# Reading a Mixed Surface: A Nanobody against a CopY Family Regulator

How does one small protein grip a surface that is greasy in one place and charged in the next? The target here is a CopY family transcriptional regulator from an SAR86 cluster bacterium, possibly one domain of it. Its site mixes oily side chains, positive arginines, an acidic spot and strand edges whose backbone is open to hydrogen bonds. A binder must match each patch with suitable chemistry.

The structures are models, and every change in binding is a computed forecast, not a laboratory measurement.

Target sequence: MPLSSQLSRRERQIMDIVYELGEASAKDMEAHLPNPPGYSAIRATMNKLETKGFLAHRERDLKYVYYPLIDHQVARESALQRLLKTFFEGSASQAMSTLLDLSKDSVTEKELDELNKLLENAKKEKLKK

Starting nanobody sequence: QVQLQESGGGLVQAGGSLRLSCAASGSDFPDLSMGWYRQAPGKQRELVAHSTSKGKIFYADSVKGRFTISRDNAKNTVYLQMNSLKPEDTAVYYCNAIELLFIDTTEKYWGQGTQVTVSS

Here is the predicted structure of the unmutated complex.
Amino acid sequence: MPLSSQLSRRERQIMDIVYELGEASAKDMEAHLPNPPGYSAIRATMNKLETKGFLAHRERDLKYVYYPLIDHQVARESALQRLLKTFFEGSASQAMSTLLDLSKDSVTEKELDELNKLLENAKKEKLKK
Amino acid sequence: QVQLQESGGGLVQAGGSLRLSCAASGSDFPDLSMGWYRQAPGKQRELVAHSTSKGKIFYADSVKGRFTISRDNAKNTVYLQMNSLKPEDTAVYYCNAIELLFIDTTEKYWGQGTQVTVSS
């Protein structure tokens, strides 16, 4: 049986920063974490993330540089699929309606025009079938 | 339930080439993040090369420029082309796959390993 491995809260913070930077050393992580727990603890946590299959490392200039083994867009898509399934019964239209309501005061006319273009393109792709 | 089967190992003289294959079954192959690790006697297993599901590729510095990882989604297979082999490359090579089950949950899978021996 394969072992499932889940991120802790601190591990998720570290992964967020690795995705933001593209790749990171423990020193990079120490510089970017809020309230960093210190170098040794950061290294231990990044090694644990490697054991869990979220990171790998290579050696560069006598230090380990860690990079993600799961593409950020894959992680993002997985999160959206879970959100749709859990809270919106798999309905993209219900989720989009909620997002527009939540962003009502911040969404610009330009962004709405861009969304209309995306919807028009999606309808075109459906009609080709 | 991903199952991995390596092949292509063997004995080769220094300077030679080998191509390792890893066939995957039991999941959508294009969704797997896949790589090759190796373990020499008395040493820890180390990453050799990795290809994410979206095609981002990483190599260990010791093999960069000599080894190439590639994928064939039609055959559900990942390859490691190993050129300019050195005795230091002698190891058991393991295929690894990582499946994202949820945004913060992974499963790791390993093959049985294939022996590569590089003679001087």

Residues are numbered sequentially along each chain, not by an antibody scheme. In the starting model, the binder's CDR2 meets the target's Leu69 and Asp71, while its long CDR3 runs past Ile70, Val74, Arg12 and the strand at Ser4 and Ser5. Each design below changes the parent, meaning the best design so far.

## p.Leu100Trp

Problem: Leu100, in the binder's CDR3, packs against the target's Ile70, Val74 and Ala75. Could you be kind and say whether the binder attaches better after p.Leu100Trp?

Solution: No, it is predicted to attach less well, and the parent stays. The model does not place Trp100 reliably. Tryptophan is greasy too, so its much larger size may be the trouble.

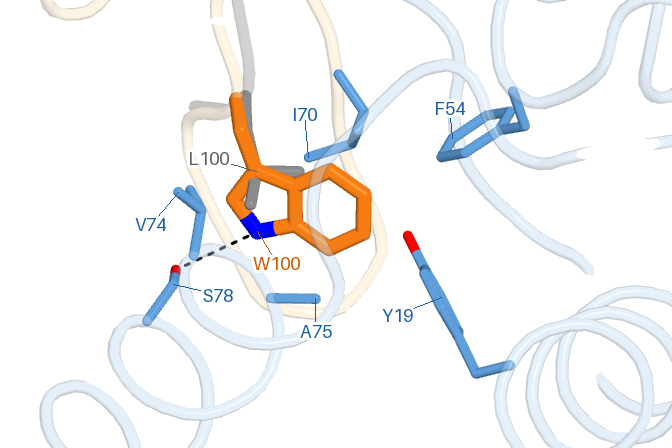
Close-up of p.Leu100Trp, with the old side chain gray, the new one orange and target residues, including Ile70, Val74 and Ala75, blue. In every panel, a dashed line is a polar contact in that particular model; only those that persist from model to model count as bonds in the text.

## p.Lys108His

Problem: Lys108, late in CDR3, uses its side chain to hydrogen-bond the backbone of the target's Thr51, and it rests on Gly53. Is the p.Lys108His variant a stronger binder?

Solution: No, it is a weaker binder by prediction, so Lys108 is kept. No dependable contacts can be read for His108. Histidine is shorter than lysine and may not reach Thr51 as well.

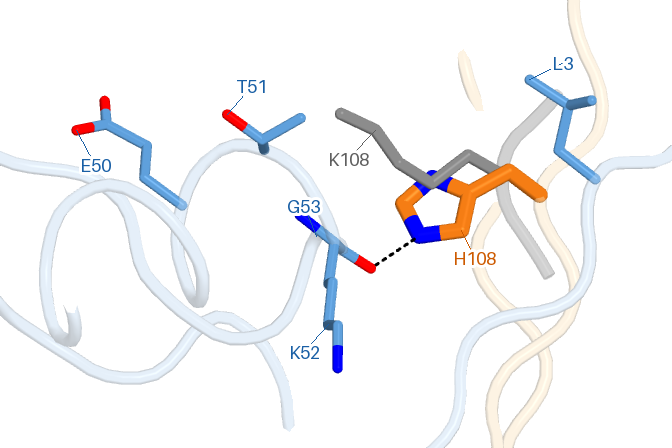
Close-up of p.Lys108His, with target residues Leu3, Glu50, Thr51, Lys52 and Gly53.

## p.Ile98Lys

Problem: Ile98, in CDR3, packs on the target's Gly53 and Leu69. Pick the right word for the p.Ile98Lys variant's predicted binding: stronger or weaker?

Solution: Weaker. The parent is unchanged. The position of Lys98 is uncertain, but a positive charge is probably a poor replacement for a greasy side chain beside Leu69.

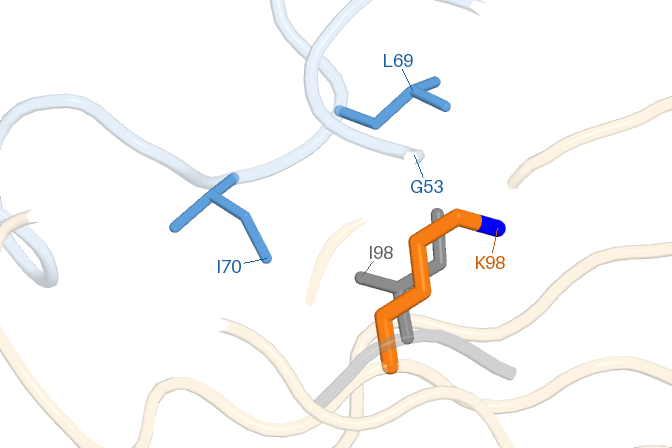
Close-up of p.Ile98Lys, with target residues Gly53, Leu69 and Ile70.

## p.Thr52Arg

Problem: Thr52, in CDR2, hydrogen-bonds the target's Asp71 and packs on Asp71 and Leu69. Does p.Thr52Arg leave the binder's predicted affinity intact?

Solution: No, affinity is predicted to drop, and Thr52 stays. Arginine's charge is opposite to that of Asp71, yet this does not rescue the design. Its bulk may be the cost, though the model leaves its placement open.

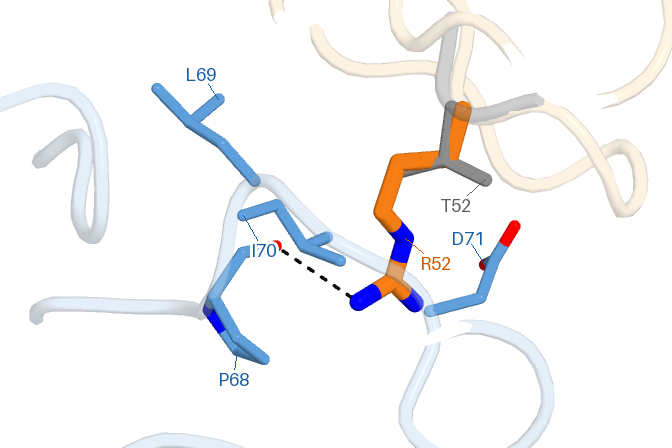
Close-up of p.Thr52Arg, with target residues Pro68, Leu69, Ile70 and Asp71.

## p.Phe58Val

Problem: Phe58, at the end of CDR2, packs on the target's Tyr67. Should we worry that p.Phe58Val might wreck binding?

Solution: Yes, binding is predicted to worsen, and the parent holds. Val58 has no confident placement. Valine is smaller and has no aromatic ring, so it likely offers Tyr67 less.

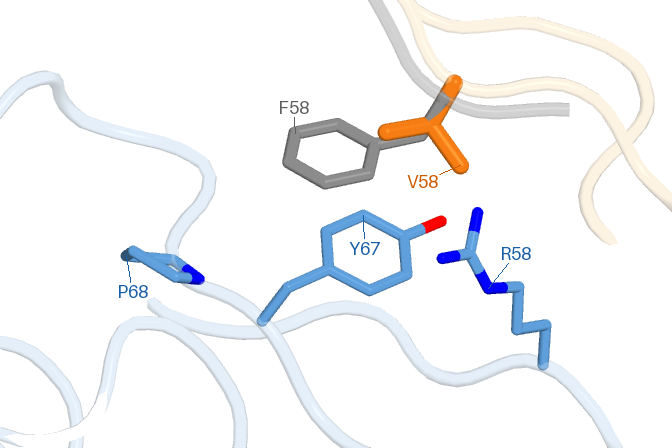
Close-up of p.Phe58Val, with target residues Arg58, Tyr67 and Pro68.

## p.Thr106Tyr

Problem: Thr106, in CDR3, pairs backbone to backbone with the target's Ser5. Its side chain hydrogen-bonds the backbone of Lys52 and packs on Phe54. Where does the p.Thr106Tyr variant land relative to the parent?

Solution: Below it, by prediction, so Thr106 remains. The model is unsure where Tyr106 goes. The site may not have room for so large a side chain.

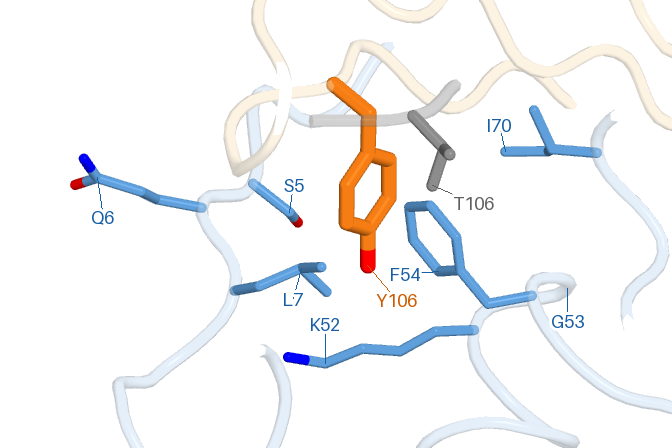
Close-up of p.Thr106Tyr, with target residues including Ser5, Lys52, Phe54 and Ile70.

## p.Thr52Asn/p.Ile103Pro

Problem: Two substitutions arrive together. Thr52 hydrogen-bonds the target's Asp71 and also touches Leu69. Ile103, in CDR3, makes a backbone hydrogen bond to Ser78 and packs on Ser78 and Ala79. Does the binder attach better with both changes?

Solution: No, less well, according to the prediction, and neither is carried forward. Neither new residue is placed with confidence. Proline has no backbone N–H to offer, which may matter at 103, but the pair cannot be untangled.

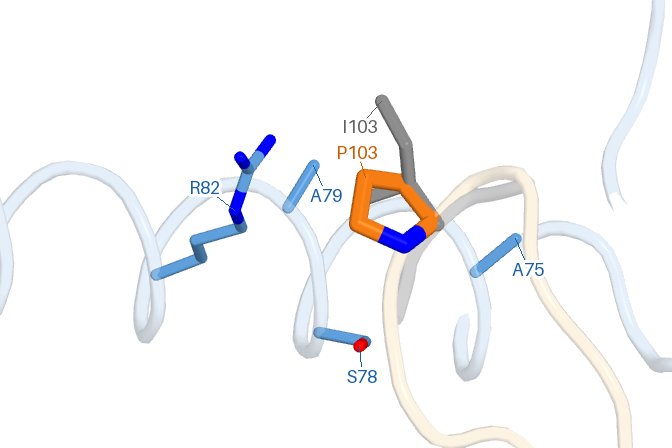
Close-up of p.Ile103Pro, with target residues Ala75, Ser78, Ala79 and Arg82.

## p.Thr106Leu

Problem: Back to Thr106, with its backbone pairing to the target's Ser5, its side-chain bond to the Lys52 backbone and its contact with Phe54. Is the p.Thr106Leu variant a stronger binder?

Solution: Yes, stronger by prediction, and Leu106 joins the parent. The backbone pairing with Ser5 survives and the bond to Lys52 goes, while Leu106 packs on Gly53, Phe54 and Ile70. Greasy contact probably repays the lost hydrogen bond.

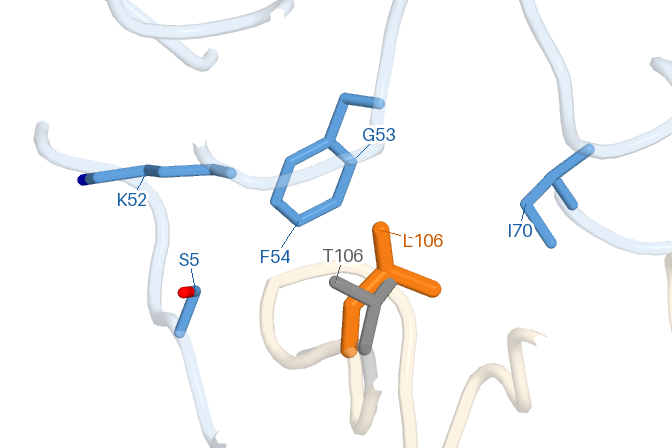
Close-up of p.Thr106Leu, with target residues Ser5, Lys52, Gly53, Phe54 and Ile70.

## p.Leu100His/p.Glu107Ile

Problem: In the new parent, Leu100 packs on the target's Ile70 and Val74, and Glu107, also in CDR3, packs on Ser4. Is predicted binding stronger or weaker with both replaced?

Solution: Weaker, says the prediction, and both changes are dropped. Yet His100 touches Ile70, Val74 and Ala75, and Ile107 touches Pro2 and Ser4. The contacts therefore do not explain the loss, nor show which substitution causes it.

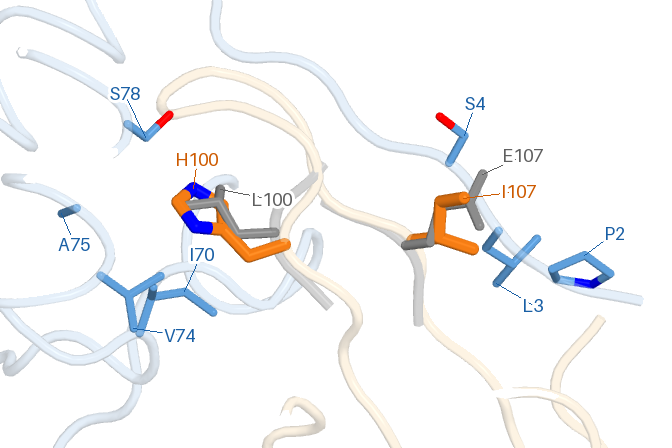
Close-up of p.Leu100His/p.Glu107Ile, with target residues including Pro2, Ser4, Ile70, Val74 and Ala75.

## p.Lys54Arg

Problem: Lys54, in CDR2, makes a backbone hydrogen bond to the target's Asp71 and packs on Asp71 and Val74. Does p.Lys54Arg leave predicted affinity intact?

Solution: Yes, predicted affinity is about the same, and the parent keeps Lys54. Arg54 retains the old contacts and adds a salt bridge with the target's Glu77. That extra bridge seems to bring little net gain.

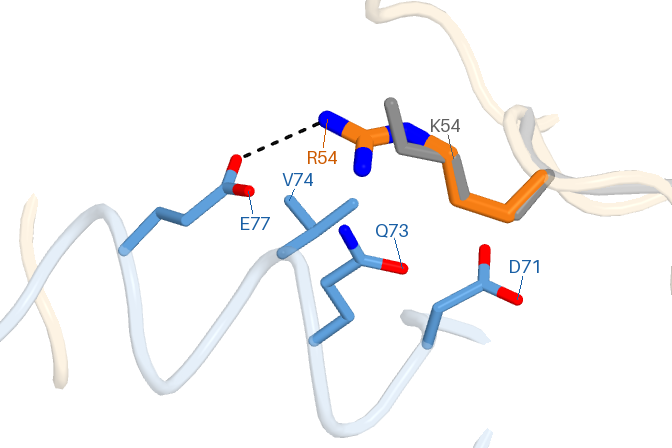
Close-up of p.Lys54Arg, with target residues Asp71, Gln73, Val74 and Glu77.

## p.Asp104Glu

Problem: Asp104, in CDR3, forms a salt bridge with the target's Arg12, pairs backbone to backbone with Leu7 and packs on both. Might p.Asp104Glu harm binding?

Solution: It seems to leave binding alone, on the prediction, and Asp104 stays. Glu104 bridges both Arg12 and Arg82 and makes a backbone hydrogen bond to Ser78, but the pairing with Leu7 goes, as does Ile103's bond to Ser78. Gains and losses may cancel.

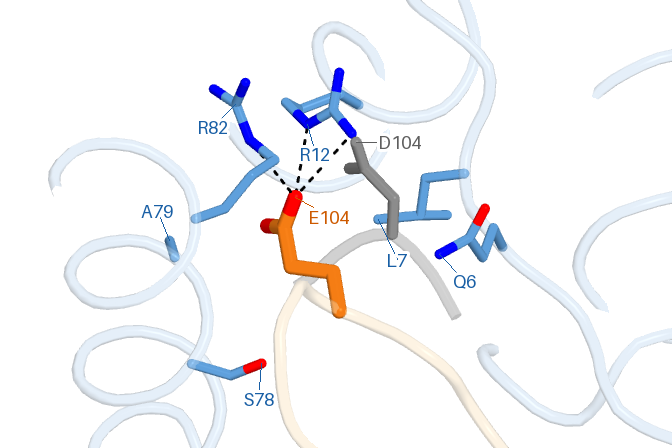
Close-up of p.Asp104Glu, with target residues including Leu7, Arg12, Ser78 and Arg82.

## p.Phe102Asp

Problem: Phe102, in CDR3, has only a marginal contact with the target's Ser78 in the current parent. Where does the p.Phe102Asp variant land?

Solution: Above the parent, by prediction, and Asp102 is carried forward with Leu106. It forms a salt bridge with the target's Arg82. Trading a barely used greasy ring for a charge opposite to arginine's is a likely reason.

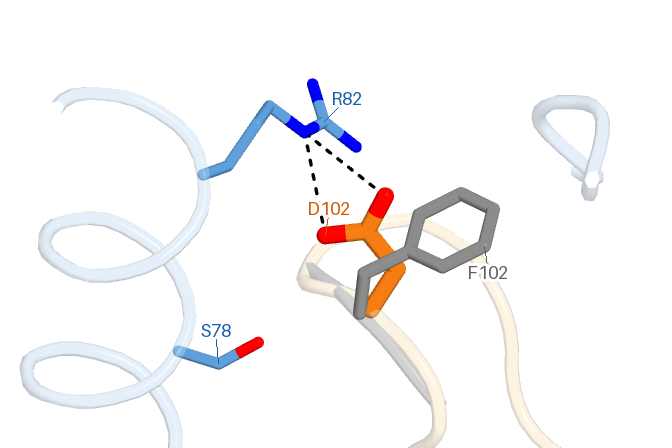
Close-up of p.Phe102Asp, with target residues Ser78 and Arg82.

## p.Ser53Asn/p.Ile98Glu

Problem: Ser53, in CDR2, hydrogen-bonds the target's Asp71 through both backbone and side chain. Ile98 packs on Leu69 and Ile70. Does the binder attach better once both are changed?

Solution: No, far less well in the prediction, and the parent stands. Neither new residue has a trustworthy placement. A charged glutamate beside Leu69 and Ile70 is a plausible culprit, but Asn53 may share the blame.

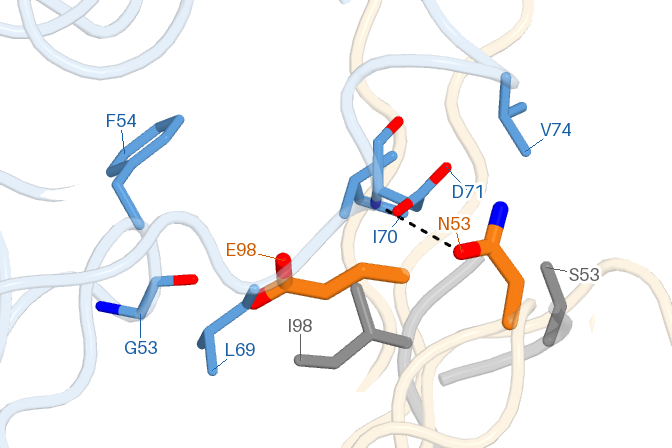
Close-up of p.Ser53Asn/p.Ile98Glu, with target residues including Leu69, Ile70 and Asp71.

## p.Asp104Asn

Problem: In this parent, Asp104 bridges the target's Arg12 and Arg82, hydrogen-bonds Ser5 and pairs with the backbone of Gln6. Is the p.Asp104Asn variant a stronger binder?

Solution: No, it is predicted to bind about as well, and Asp104 is retained. Neutral Asn104 loses both salt bridges but hydrogen-bonds Arg12 and pairs with the Leu7 backbone. Those bonds may compensate.

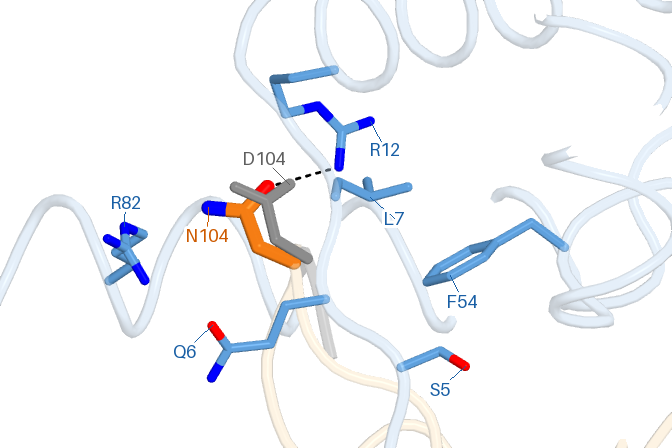
Close-up of p.Asp104Asn, with target residues including Ser5, Gln6, Leu7, Arg12 and Arg82.

## p.Leu106Arg

Problem: Leu106 packs on the target's Gly53 and Phe54 and makes a backbone hydrogen bond to Gln6. Is predicted binding stronger or weaker with p.Leu106Arg?

Solution: Weaker, by prediction, so Leu106 stays. Arg106 still packs on Gly53 and Phe54 and adds Ile70, but its backbone bond to Gln6 is gone. A charge probably suits these greasy neighbors poorly.

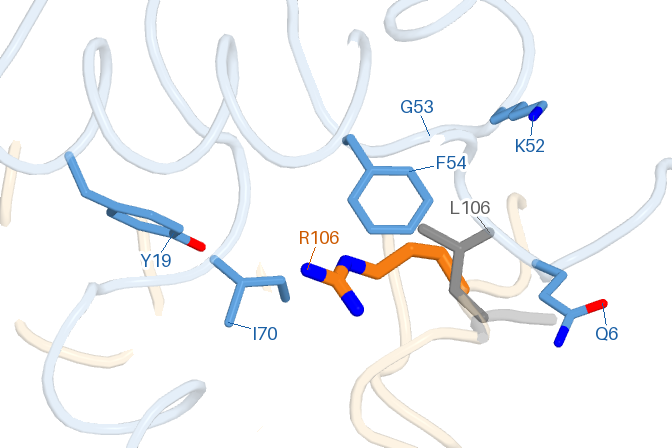
Close-up of p.Leu106Arg, with target residues including Gln6, Gly53, Phe54 and Ile70.

## p.Phe58His/p.Lys108Gln

Problem: Phe58 packs on the target's Tyr67. Lys108 hydrogen-bonds the Thr51 backbone through its side chain and packs on Lys52. Does changing both leave predicted affinity intact?

Solution: No, affinity is predicted to increase, and both join the parent. His58 still packs on Tyr67. Gln108 keeps the Thr51 bond and adds backbone pairing with Leu3. Glutamine may help by reaching Thr51 without a positive charge near Lys52, but the two substitutions are not tested apart.

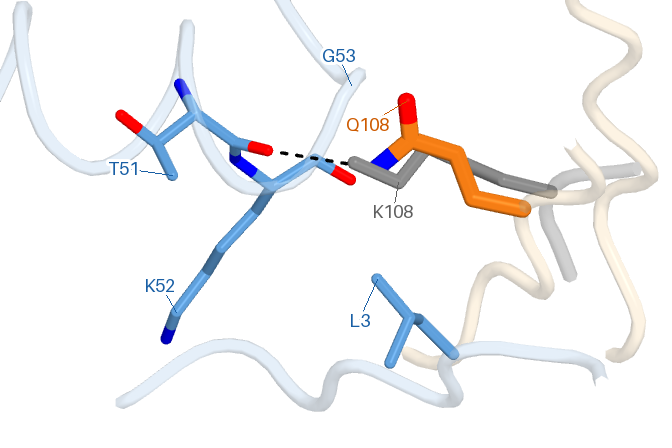
Close-up of p.Lys108Gln, with target residues Leu3, Thr51, Lys52 and Gly53.

## p.Lys54Arg, in the newer parent

Problem: Lys54 again bonds the target's Asp71 through its backbone and packs on Asp71 and Val74. Should p.Lys54Arg cause worry now?

Solution: No, predicted binding barely moves, and Lys54 remains. The salt bridge with the target's Glu77 reappears, while Asp104 loses its packing on Arg82. As before, the added bridge brings no clear benefit.

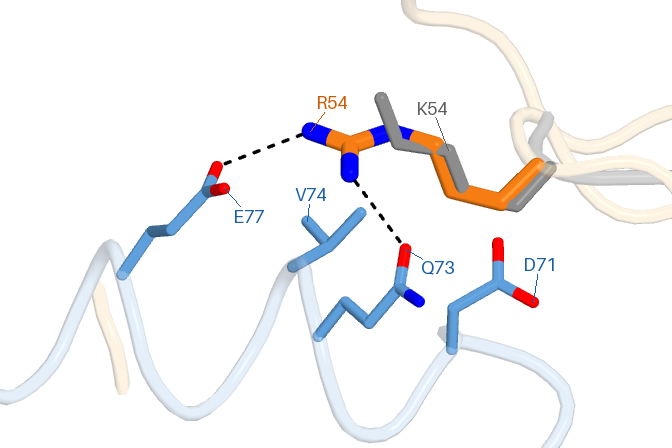
Close-up of p.Lys54Arg in the newer parent, with target residues Asp71, Gln73, Val74 and Glu77.

## p.Ser33Asn

Problem: Ser33, in CDR1, hydrogen-bonds the backbone of the target's Leu69 through its side chain. Where does the p.Ser33Asn variant land?

Solution: On par with the parent, by prediction, so Ser33 is kept. Asn33 makes only glancing contact with Leu69, Ile70 and Asp71, and Ser53's side-chain bond to Asp71 disappears too. The contacts alone would suggest a loss, so they do not explain the tie.

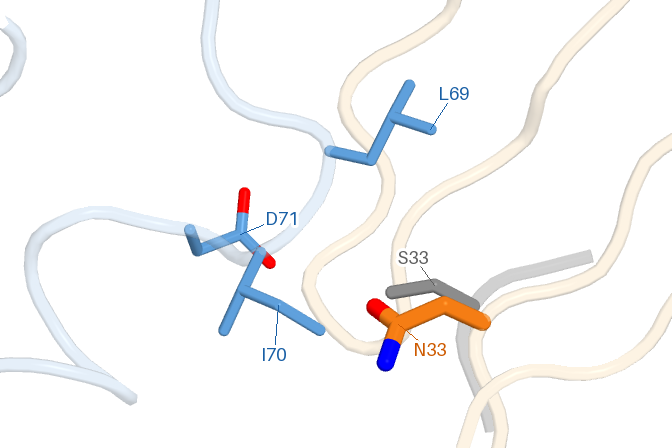
Close-up of p.Ser33Asn, with target residues Leu69, Ile70 and Asp71.

## The best design

The best predicted design carries p.Phe58His/p.Phe102Asp/p.Thr106Leu/p.Lys108Gln, and its computed binding is far better than that of the start.

Best design sequence: QVQLQESGGGLVQAGGSLRLSCAASGSDFPDLSMGWYRQAPGKQRELVAHSTSKGKIHYADSVKGRFTISRDNAKNTVYLQMNSLKPEDTAVYYCNAIELLDIDTLEQYWGQGTQVTVSS

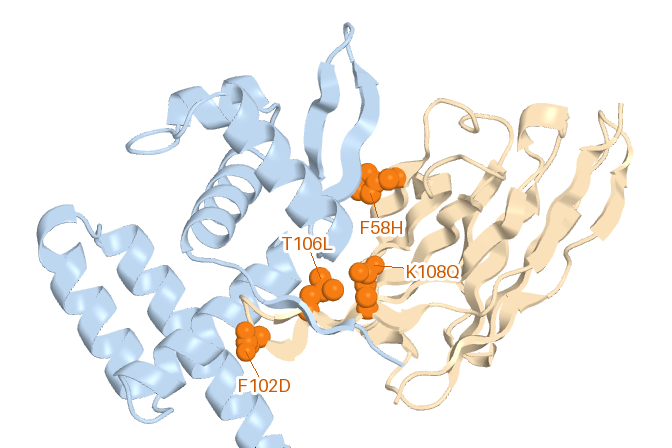
The whole complex, with the target pale blue, the binder pale orange and the side chains that differ from the start shown as orange spheres.

## What this target wants from a binder

The predictions favor greasy side chains of moderate size against the target's oily patch. Leucine at 106 suits Gly53, Phe54 and Ile70 better than threonine or arginine, and tyrosine ranks below threonine there. Leucine at 100 outranks tryptophan, and perhaps histidine, which is tried only alongside another change. Isoleucine at 98 is best left uncharged: lysine does worse, and glutamate does much worse in a paired test.

Near Arg12 and Arg82, acidic side chains fit. Aspartate at 102 is a clear predicted gain. Position 104 is tolerant, since aspartate, glutamate and asparagine come out about equal.

At Asp71, the predictions favor keeping Thr52, and perhaps Ser53, whose replacement is tested only in a pair. Lysine and arginine at 54 look interchangeable. Serine at 33 can become asparagine without clear predicted cost.

An aromatic ring at 58 appears to suit Tyr67, where valine falls short. At 108, a side chain that reaches the Thr51 backbone seems useful, and glutamine looks promising, though its gain is shared with histidine at 58.

Above all, the predictions advise against charges in the greasy patch and oversized side chains at 100 and 106, and they give no reason to assume that one more salt bridge improves predicted binding.